# Substitutions in a nanobody directed at a CopY family regulator

A glutamate on a strand of the target, a CopY family transcriptional regulator from Bacillota, meets three side chains of the starting nanobody at once: an arginine, a tyrosine and a leucine. The site extends from there across a loop to a helix and the target's N-terminus. All structures and binding effects described here are computed, not measured.

Target sequence: MKRLPDAEFEIMKAVWKSSPPVSTNQIISMLDGDKHWKPQTVLTLLVRLIERDFLESEKVGRERVYSPIVTEETYLQLETEQFMDKHYNNSLVGLVNTLYKGGDVSEEDIDELKDWLSKRE

Starting binder sequence: QGQLVESGGGLVQPGGSLRLSCADAGSTLRVFSEAWYRQAPGKERELVARILDDGSTRYADFVKGRFTISRDNAKSTLYLQMNSLKPEDTAMYYCARVYMAGYDLATYWGQGTRVTVSA

The two are predicted to dock like this:
């Protein structure tokens, strides 16, 4: 799965954090105000997300409302799987080593991982 | 990818019930979402019900509690139980599945099964 462009991902995060179905105005109200989202831009991105099969819409009364076709959990699983395949040849140890060398994983994090692994039955 | 095959349509009187089925005889692709859509003559195809990968369901507003979407994972079969049918439910009903096609999500469709509710 191709990673969603940043703007489309921001729209999807807003939809997933909401209680779908949600209107365009509700989506806009949840978006980061620092980026000054124009309604026309949001509508264009919503159309693209529908074309990508991430969203569907329906008309309810006078409004068009949107719902996700896939869950956030599913999207993140797929994105992670493709990232691991592409960059780490599906090696979990390779990923952990990269994070460790980068200073992104503390010794406490390693100890928690060891504990988690030892409890898996 | 396999082929989606709908069945269970037919002619029924108002107030009656039908159970639609959709099977995929040949696909091993991971399915991320499944849905029923319908299309009446001269109208656009519209969602009836969707079931997501986490088991949660959504229904179009016009369903009003009359239909239930479900799936049997052991048989790889999607169902739509339709109760209290009305003449306005007359349409071709399609099942749809969302799967991964290369790097993108894609929806593919069955050929449809006709439901006619005669007044």
């Amino acid at each position: 799965m191709k990673r969603l462009p940043d703007a489309e991902f921001e729209i999807m995060k807003a939809v997933w954090k909401s209680s779908p179905p949600v209107s365009t105005n509700q989506i806009i109200s949840m978006l980061d105000g620092d980026k000054h989202w124009k309604p026309q831009t949001v509508l264009t991105l919503l159309v693209r997300l529908i074309e990508r099969d991430f969203l569907e819409s329906e008309k309810v009364g006078r409004e068009r409302v949107y719902s996700p076709i896939v869950t956030e959990e599913t999207y993140l699983q797929l994105e992670t799987e493709q990232f691991m395949d592409k960059h780490y040849n599906n090696s979990l140890v390779g990923l952990v080593n990269t994070l460790y060398k980068g200073g992104d994983v503390s010794e406490e994090d390693i100890d928690e991982l060891k504990d988690w692994l030892s409890k898996r039955e | 990818q396999g082929q989606l095959v709908e069945s269970g349509g037919g002619l029924v009187q108002p107030g009656g019930s039908l159970r639609l089925s959709c099977a995929d005889a040949g696909s091993t692709l991971r399915v991320f979402s499944e849905a029923w859509y319908r299309q009446a003559p001269g109208k656009e195809r519209e969602l009836v019900a969707r079931i997501l990968d986490d088991g949660s369901t959504r229904y179009a507003d016009f369903v009003k509690g009359r239909f239930t979407i479900s799936r049997d994972n052991a048989k790889s079969t999607l169902y739509l139980q339709m109760n209290s049918l009305k003449p306005e439910d007359t349409a071709m009903y399609y099942c749809a599945r969302v799967y991964m096609a290369g790097y993108d999500l894609a929806t593919y469709w069955g050929q449809g099964t006709r439901v006619t509710v005669s007044a």

Numbering is sequential along each chain and follows no antibody convention, and the glutamate is target E56. Each variant is made from the running best, initially the starting binder, and compared with it.

## S33V and L52S

The S33V/L52S variant is predicted to bind far less tightly than the running best. Binder S33, in CDR1, normally hydrogen bonds to the backbone of target I69, while L52, in CDR2, rests against target I69 and T71. Valine lacks the hydroxyl, and serine offers little nonpolar surface. The variant cannot be placed reliably on the target, and either substitution could be responsible.

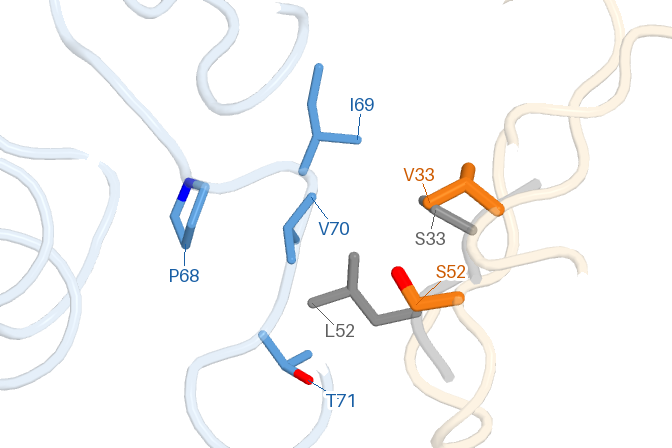
Binder S33V and L52S, with old side chains in gray, new ones in orange, and target P68, I69, V70 and T71 in blue. Throughout, dashed lines are the polar contacts of just the one model drawn; the text follows the consensus of the predictions, so the two can differ.

## F32S

If F32S is introduced, predicted binding stays about the same. The CDR1 phenylalanine lies against T74 and L78 of the target helix, whereas serine hydrogen bonds to the backbone of target I69. This bond and new contacts elsewhere may offset the missing ring. The substitution is not retained.

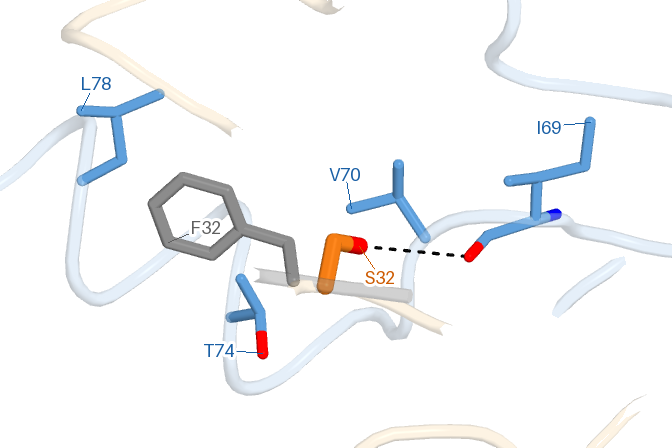
Binder F32S with target I69, V70, T74 and L78.

## S33I

As for S33I, the binder ends up with far worse predicted binding. No dependable complex emerges. Isoleucine cannot reproduce the serine's hydrogen bond to the target I69 backbone, which suggests that hydrophobic surface is a poor replacement for that bond, even beside a nonpolar target residue.

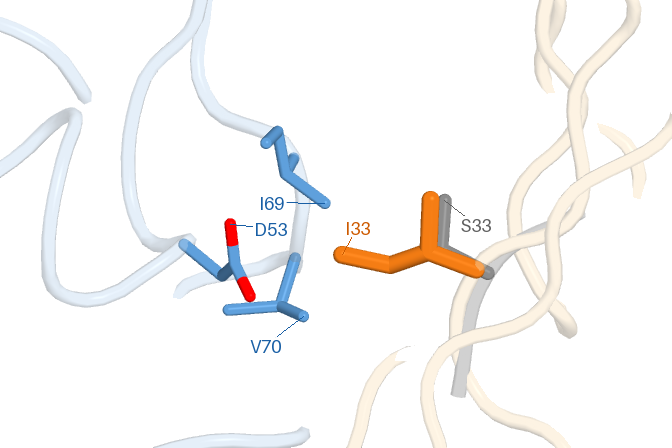
Binder S33I, overlaid on the earlier pose, with target D53, I69 and V70.

## R50L

With R50L, the binder is expected to bind far less avidly. Binder R50, in CDR2, forms a salt bridge with target E56 and lies along target I69. Leucine keeps nonpolar character but loses reach and charge. The missing salt bridge is a likely cause, although the variant's position is too uncertain to show its contacts.

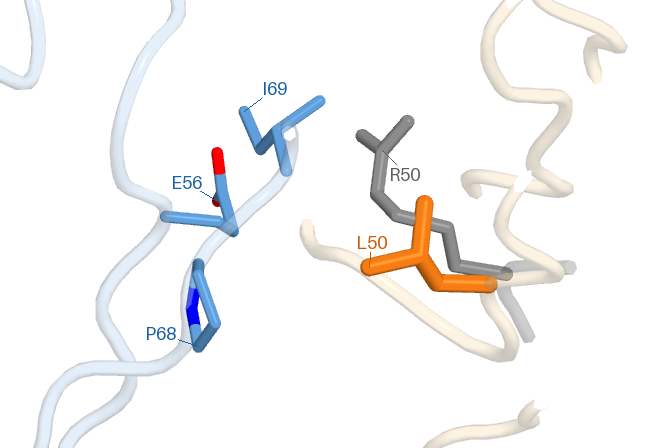
Binder R50L with target E56, P68 and I69.

## S33M and R50L

It would seem that S33M with R50L leaves predicted affinity far lower. The pair removes the binder groups that engage the target I69 backbone and the target E56 carboxylate, and no credible binding mode remains. R50L is already very costly alone, so the methionine's own effect cannot be read.

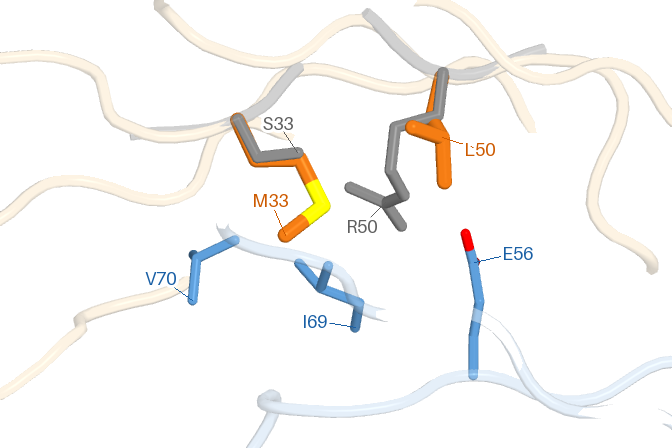
Binder S33M and R50L, overlaid on the earlier pose, with target E56, I69 and V70.

## R50W

When it comes to R50W, modelled binding gets much worse. Tryptophan is large and can donate a hydrogen bond, but it has no charge to pair with target E56. The variant has no well-defined placement, suggesting that bulk does not stand in for the arginine.

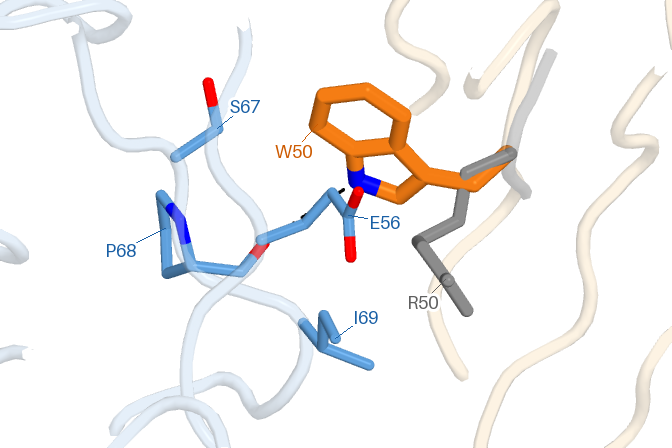
Binder R50W with target E56, S67, P68 and I69.

## R50M

The R50M variant is computed to bind far less tightly than the running best. Methionine resembles the flexible stem that arginine lays against target I69, yet the complex again cannot be modelled with confidence. Three differently shaped neutral replacements thus point to charge pairing with target E56. The starting binder remains the running best.

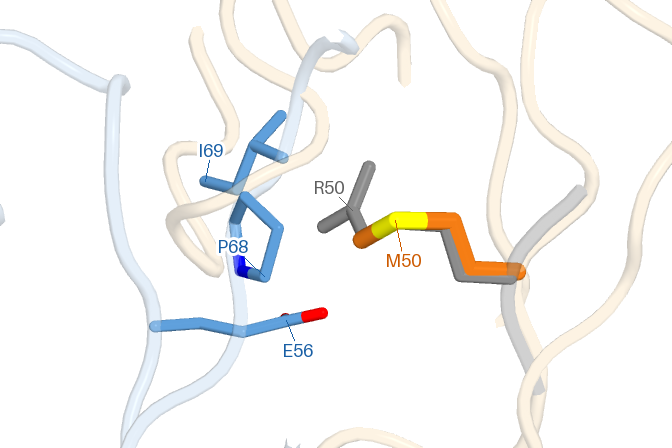
Binder R50M, overlaid on the earlier pose, with target E56, P68 and I69.

## F32V and D104E

If F32V and D104E are introduced, predicted binding improves. Binder V32 keeps the contact with target T74 and exchanges target L78 for V70. In CDR3, D104 only grazes target M1 and K2, and E104 has no persistent partner. Binder M100 gains target Y75, and binder Y103 gains target R3 and E79. A compact nonpolar residue may suit the junction of loop and helix, but neither substitution is isolated. Both are carried forward.

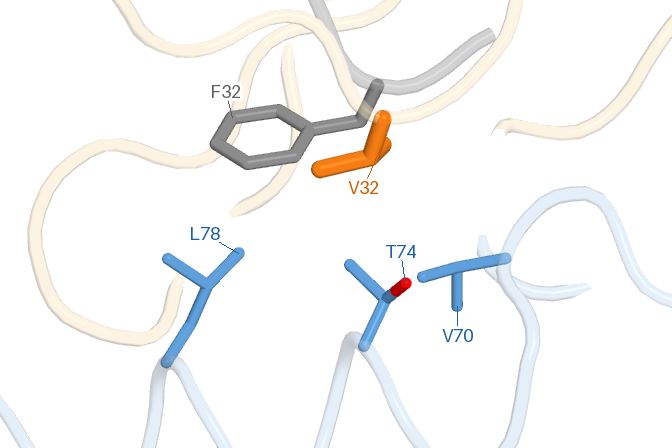
Binder F32V with target V70, T74 and L78.

## S33Y and T107R

As for S33Y with T107R, the binder ends up binding worse in the prediction. Binder Y33 still touches target I69 but loses the hydrogen bond to its backbone. Binder T107 hydrogen bonds to target D53, whereas R107 finds no stable partner despite its complementary charge. Binder Y37 and L47 also lose contacts with target E56. Any of these losses may contribute, and the pair is set aside.

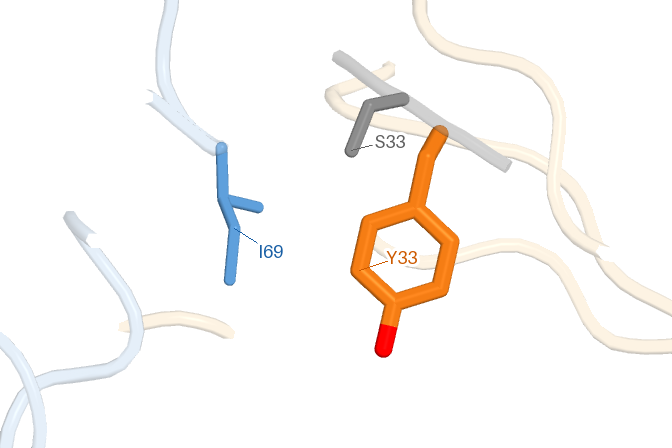
Binder S33Y with target I69.

## M100I and Y103L

With M100I and Y103L, the binder may well bind much as before, according to the prediction. Binder I100 keeps target L78 but loses Y75. Binder L103 gives up target M1, retains K2, R3, E79 and Q82, and picks up Y75 and L78. CDR3 appears to redistribute its packing along the helix without net benefit, and the running best is unchanged.

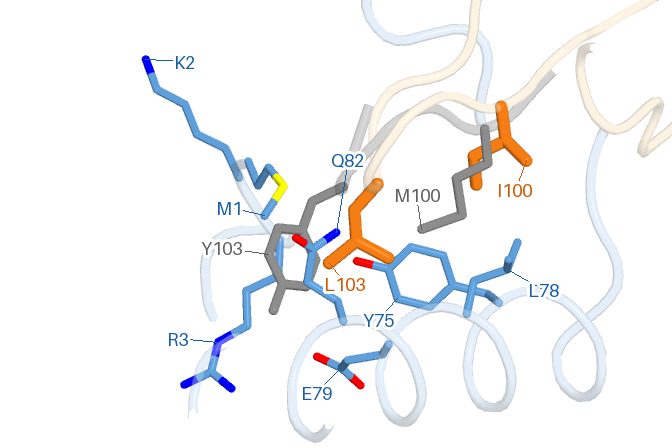
Binder M100I and Y103L with target M1, K2, R3, Y75, L78, E79 and Q82.

## R58Y

It would seem that R58Y leaves predicted affinity higher. In the running best, this CDR2 arginine forms salt bridges with target E56 and E58 and a hydrogen bond with target S67. Tyrosine instead lies against target P20, S67 and P68, and binder D61 gains contact with target V60. Aromatic rings pack well on prolines, which may outweigh salt bridges that compete with water. R58Y joins the running best.

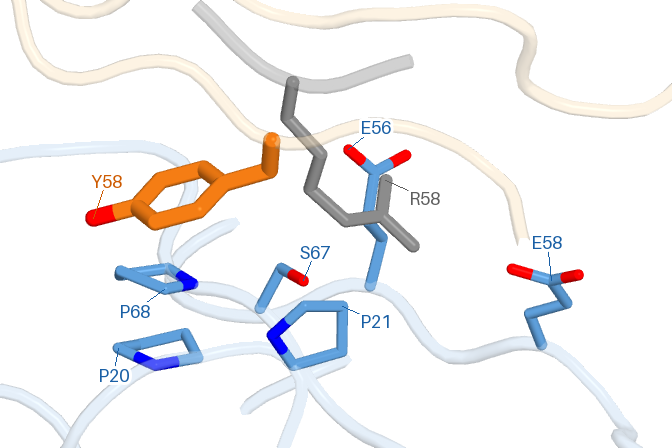
Binder R58Y with target P20, P21, E56, E58, S67 and P68.

## D54Y

When it comes to D54Y, computed binding gets worse. Binder D54 sits against target T71, while the tyrosine reaches target E73 and hydrogen bonds to Q77. Binder Y58 gains hydrogen bonds but loses target P20, and binder Y103 loses its backbone bond to target M1. These disturbances may cost more than the new contacts return, and D54 stays.

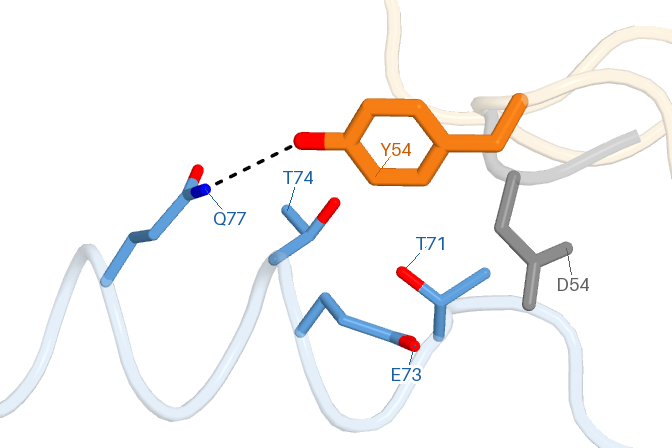
Binder D54Y with target T71, E73, T74 and Q77.

## Y58R and Y103P

The Y58R/Y103P variant is predicted to bind less tightly than the running best. Binder R58 recovers its salt bridges at the expense of the proline packing, reversing a favorable substitution. Binder P103 touches target M1 and K2 but loses the tyrosine's contact with target Q82 and its backbone hydrogen bond to M1. Proline's rigidity and missing amide hydrogen may add to the penalty. Neither substitution is kept.

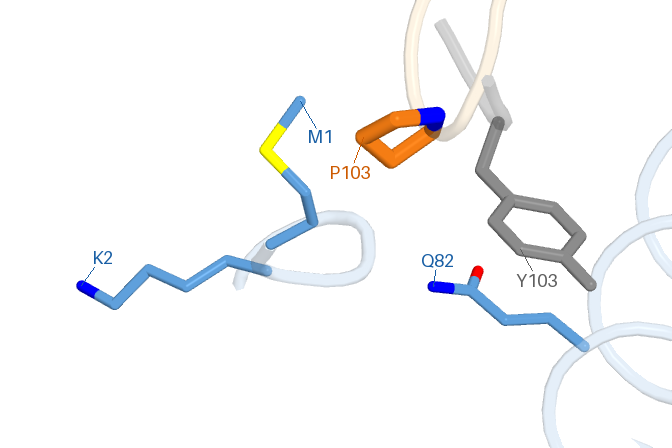
Binder Y103P, with the earlier binder overlaid on the new pose, beside target M1, K2 and Q82.

## L52I

If L52I is introduced, binding is expected to weaken. Both isomers contact target I69 and T71, and binder Y37 even gains packing against target E56, so the contacts do not explain the result. Branching closer to the backbone may fit less comfortably here. Leucine is retained.

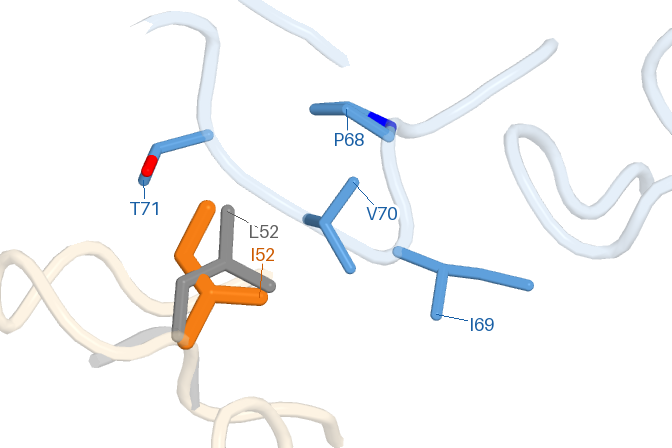
Binder L52I with target P68, I69, V70 and T71.

## R30Q and E104D

As for R30Q with E104D, the binder ends up with better predicted binding. Binder R30, in CDR1, hydrogen bonds to target Q77 and pairs with E81, whereas Q30 only brushes Q77. Binder E104 scarcely reaches target M1, but the restored D104 rests on it and hydrogen bonds to its backbone. Binder M100 also gains target Q77. The shorter acid may seat CDR3 more closely, although the two effects are not separated. Both substitutions are carried forward.

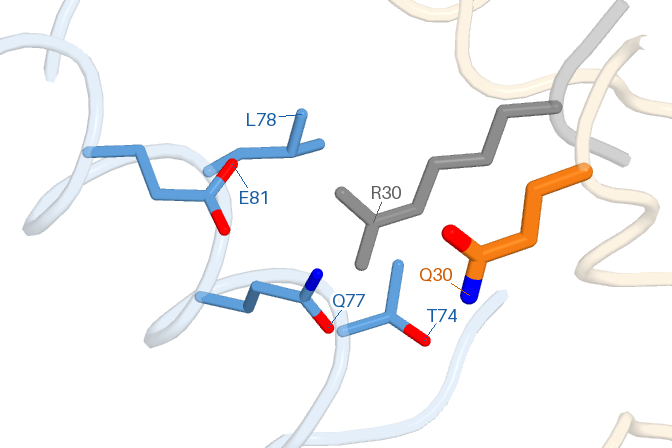
Binder R30Q with target T74, Q77, L78 and E81.

## Y103L and D104E

With Y103L and D104E, the binder is predicted to bind less avidly. Binder Y103 lies along target E81, Q82 and D85, while leucine contacts target L78, E79 and Q82. Binder E104 still touches target M1, but both positions lose their hydrogen bonds to its backbone. Both substitutions appear earlier in variants with no net penalty, so their cost plausibly depends on having those bonds to lose. The running best stands.

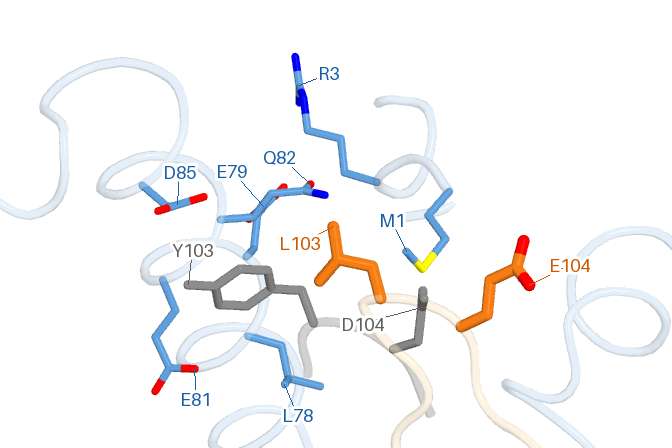
Binder Y103L and D104E with target M1, R3, L78, E79, E81, Q82 and D85.

## Y103S and L105N

It would seem that Y103S with L105N leaves computed affinity lower. Binder S103 merely skims target K2, giving up the helix contacts and the backbone bond to target M1. Binder N105 trades leucine's contacts with target V70 and L78 for packing on target D53 and a hydrogen bond to its backbone. The binder shifts on the target, possibly because smaller polar residues no longer brace CDR3 against the helix. The pair is not retained.

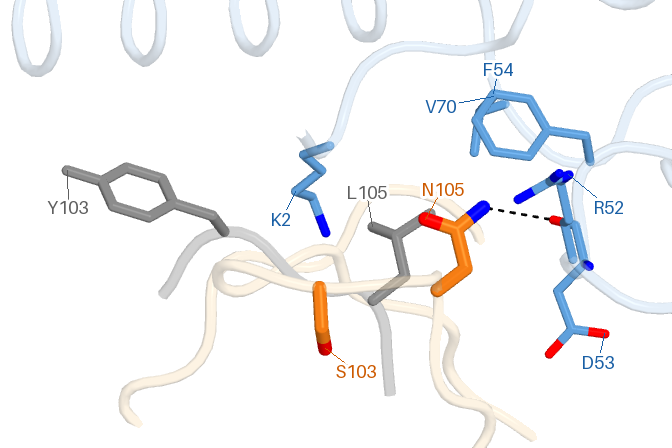
Binder Y103S and L105N, with the earlier binder overlaid on the new pose, beside target K2, R52, D53, F54 and V70.

## The design with R30Q, F32V and R58Y

The best design overall carries R30Q, F32V and R58Y, with position 104 back at its original aspartate. It is predicted to bind far better than the starting binder, and its interface is modelled with moderate confidence.

Final binder sequence: QGQLVESGGGLVQPGGSLRLSCADAGSTLQVVSEAWYRQAPGKERELVARILDDGSTYYADFVKGRFTISRDNAKSTLYLQMNSLKPEDTAMYYCARVYMAGYDLATYWGQGTRVTVSA

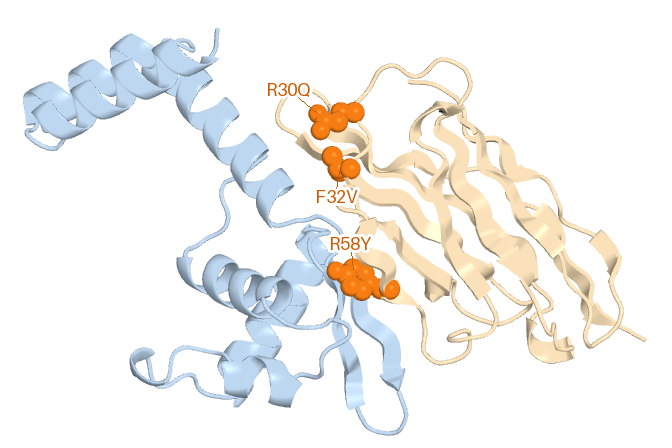
The final complex, with the target in pale blue, the binder in pale orange and side chains that differ from the start as orange spheres.

Against this target, the predictions most strongly favor two polar anchors on the binder: arginine at 50 to pair with target E56, and serine at 33 to bond with the target I69 backbone. Around them, binder Y37 and L47 also meet target E56, while binder L52, D53 and D54 cover target V70, T71 and T74. Tyrosine is preferred to arginine at binder position 58, facing target P20 and P68. Valine at 32 and glutamine at 30 belong to favored variants, though each is tested only in a pair.

In CDR3, the predictions favor nonpolar side chains at 100 and 105 against target L78, with binder Y103 and D104 holding the backbone of target M1. They disfavor neutral hydrophobic residues at binder position 50, larger residues at 33, isoleucine at 52, tyrosine at 54, and combinations that release target M1 or strip CDR3 of its packing on the helix.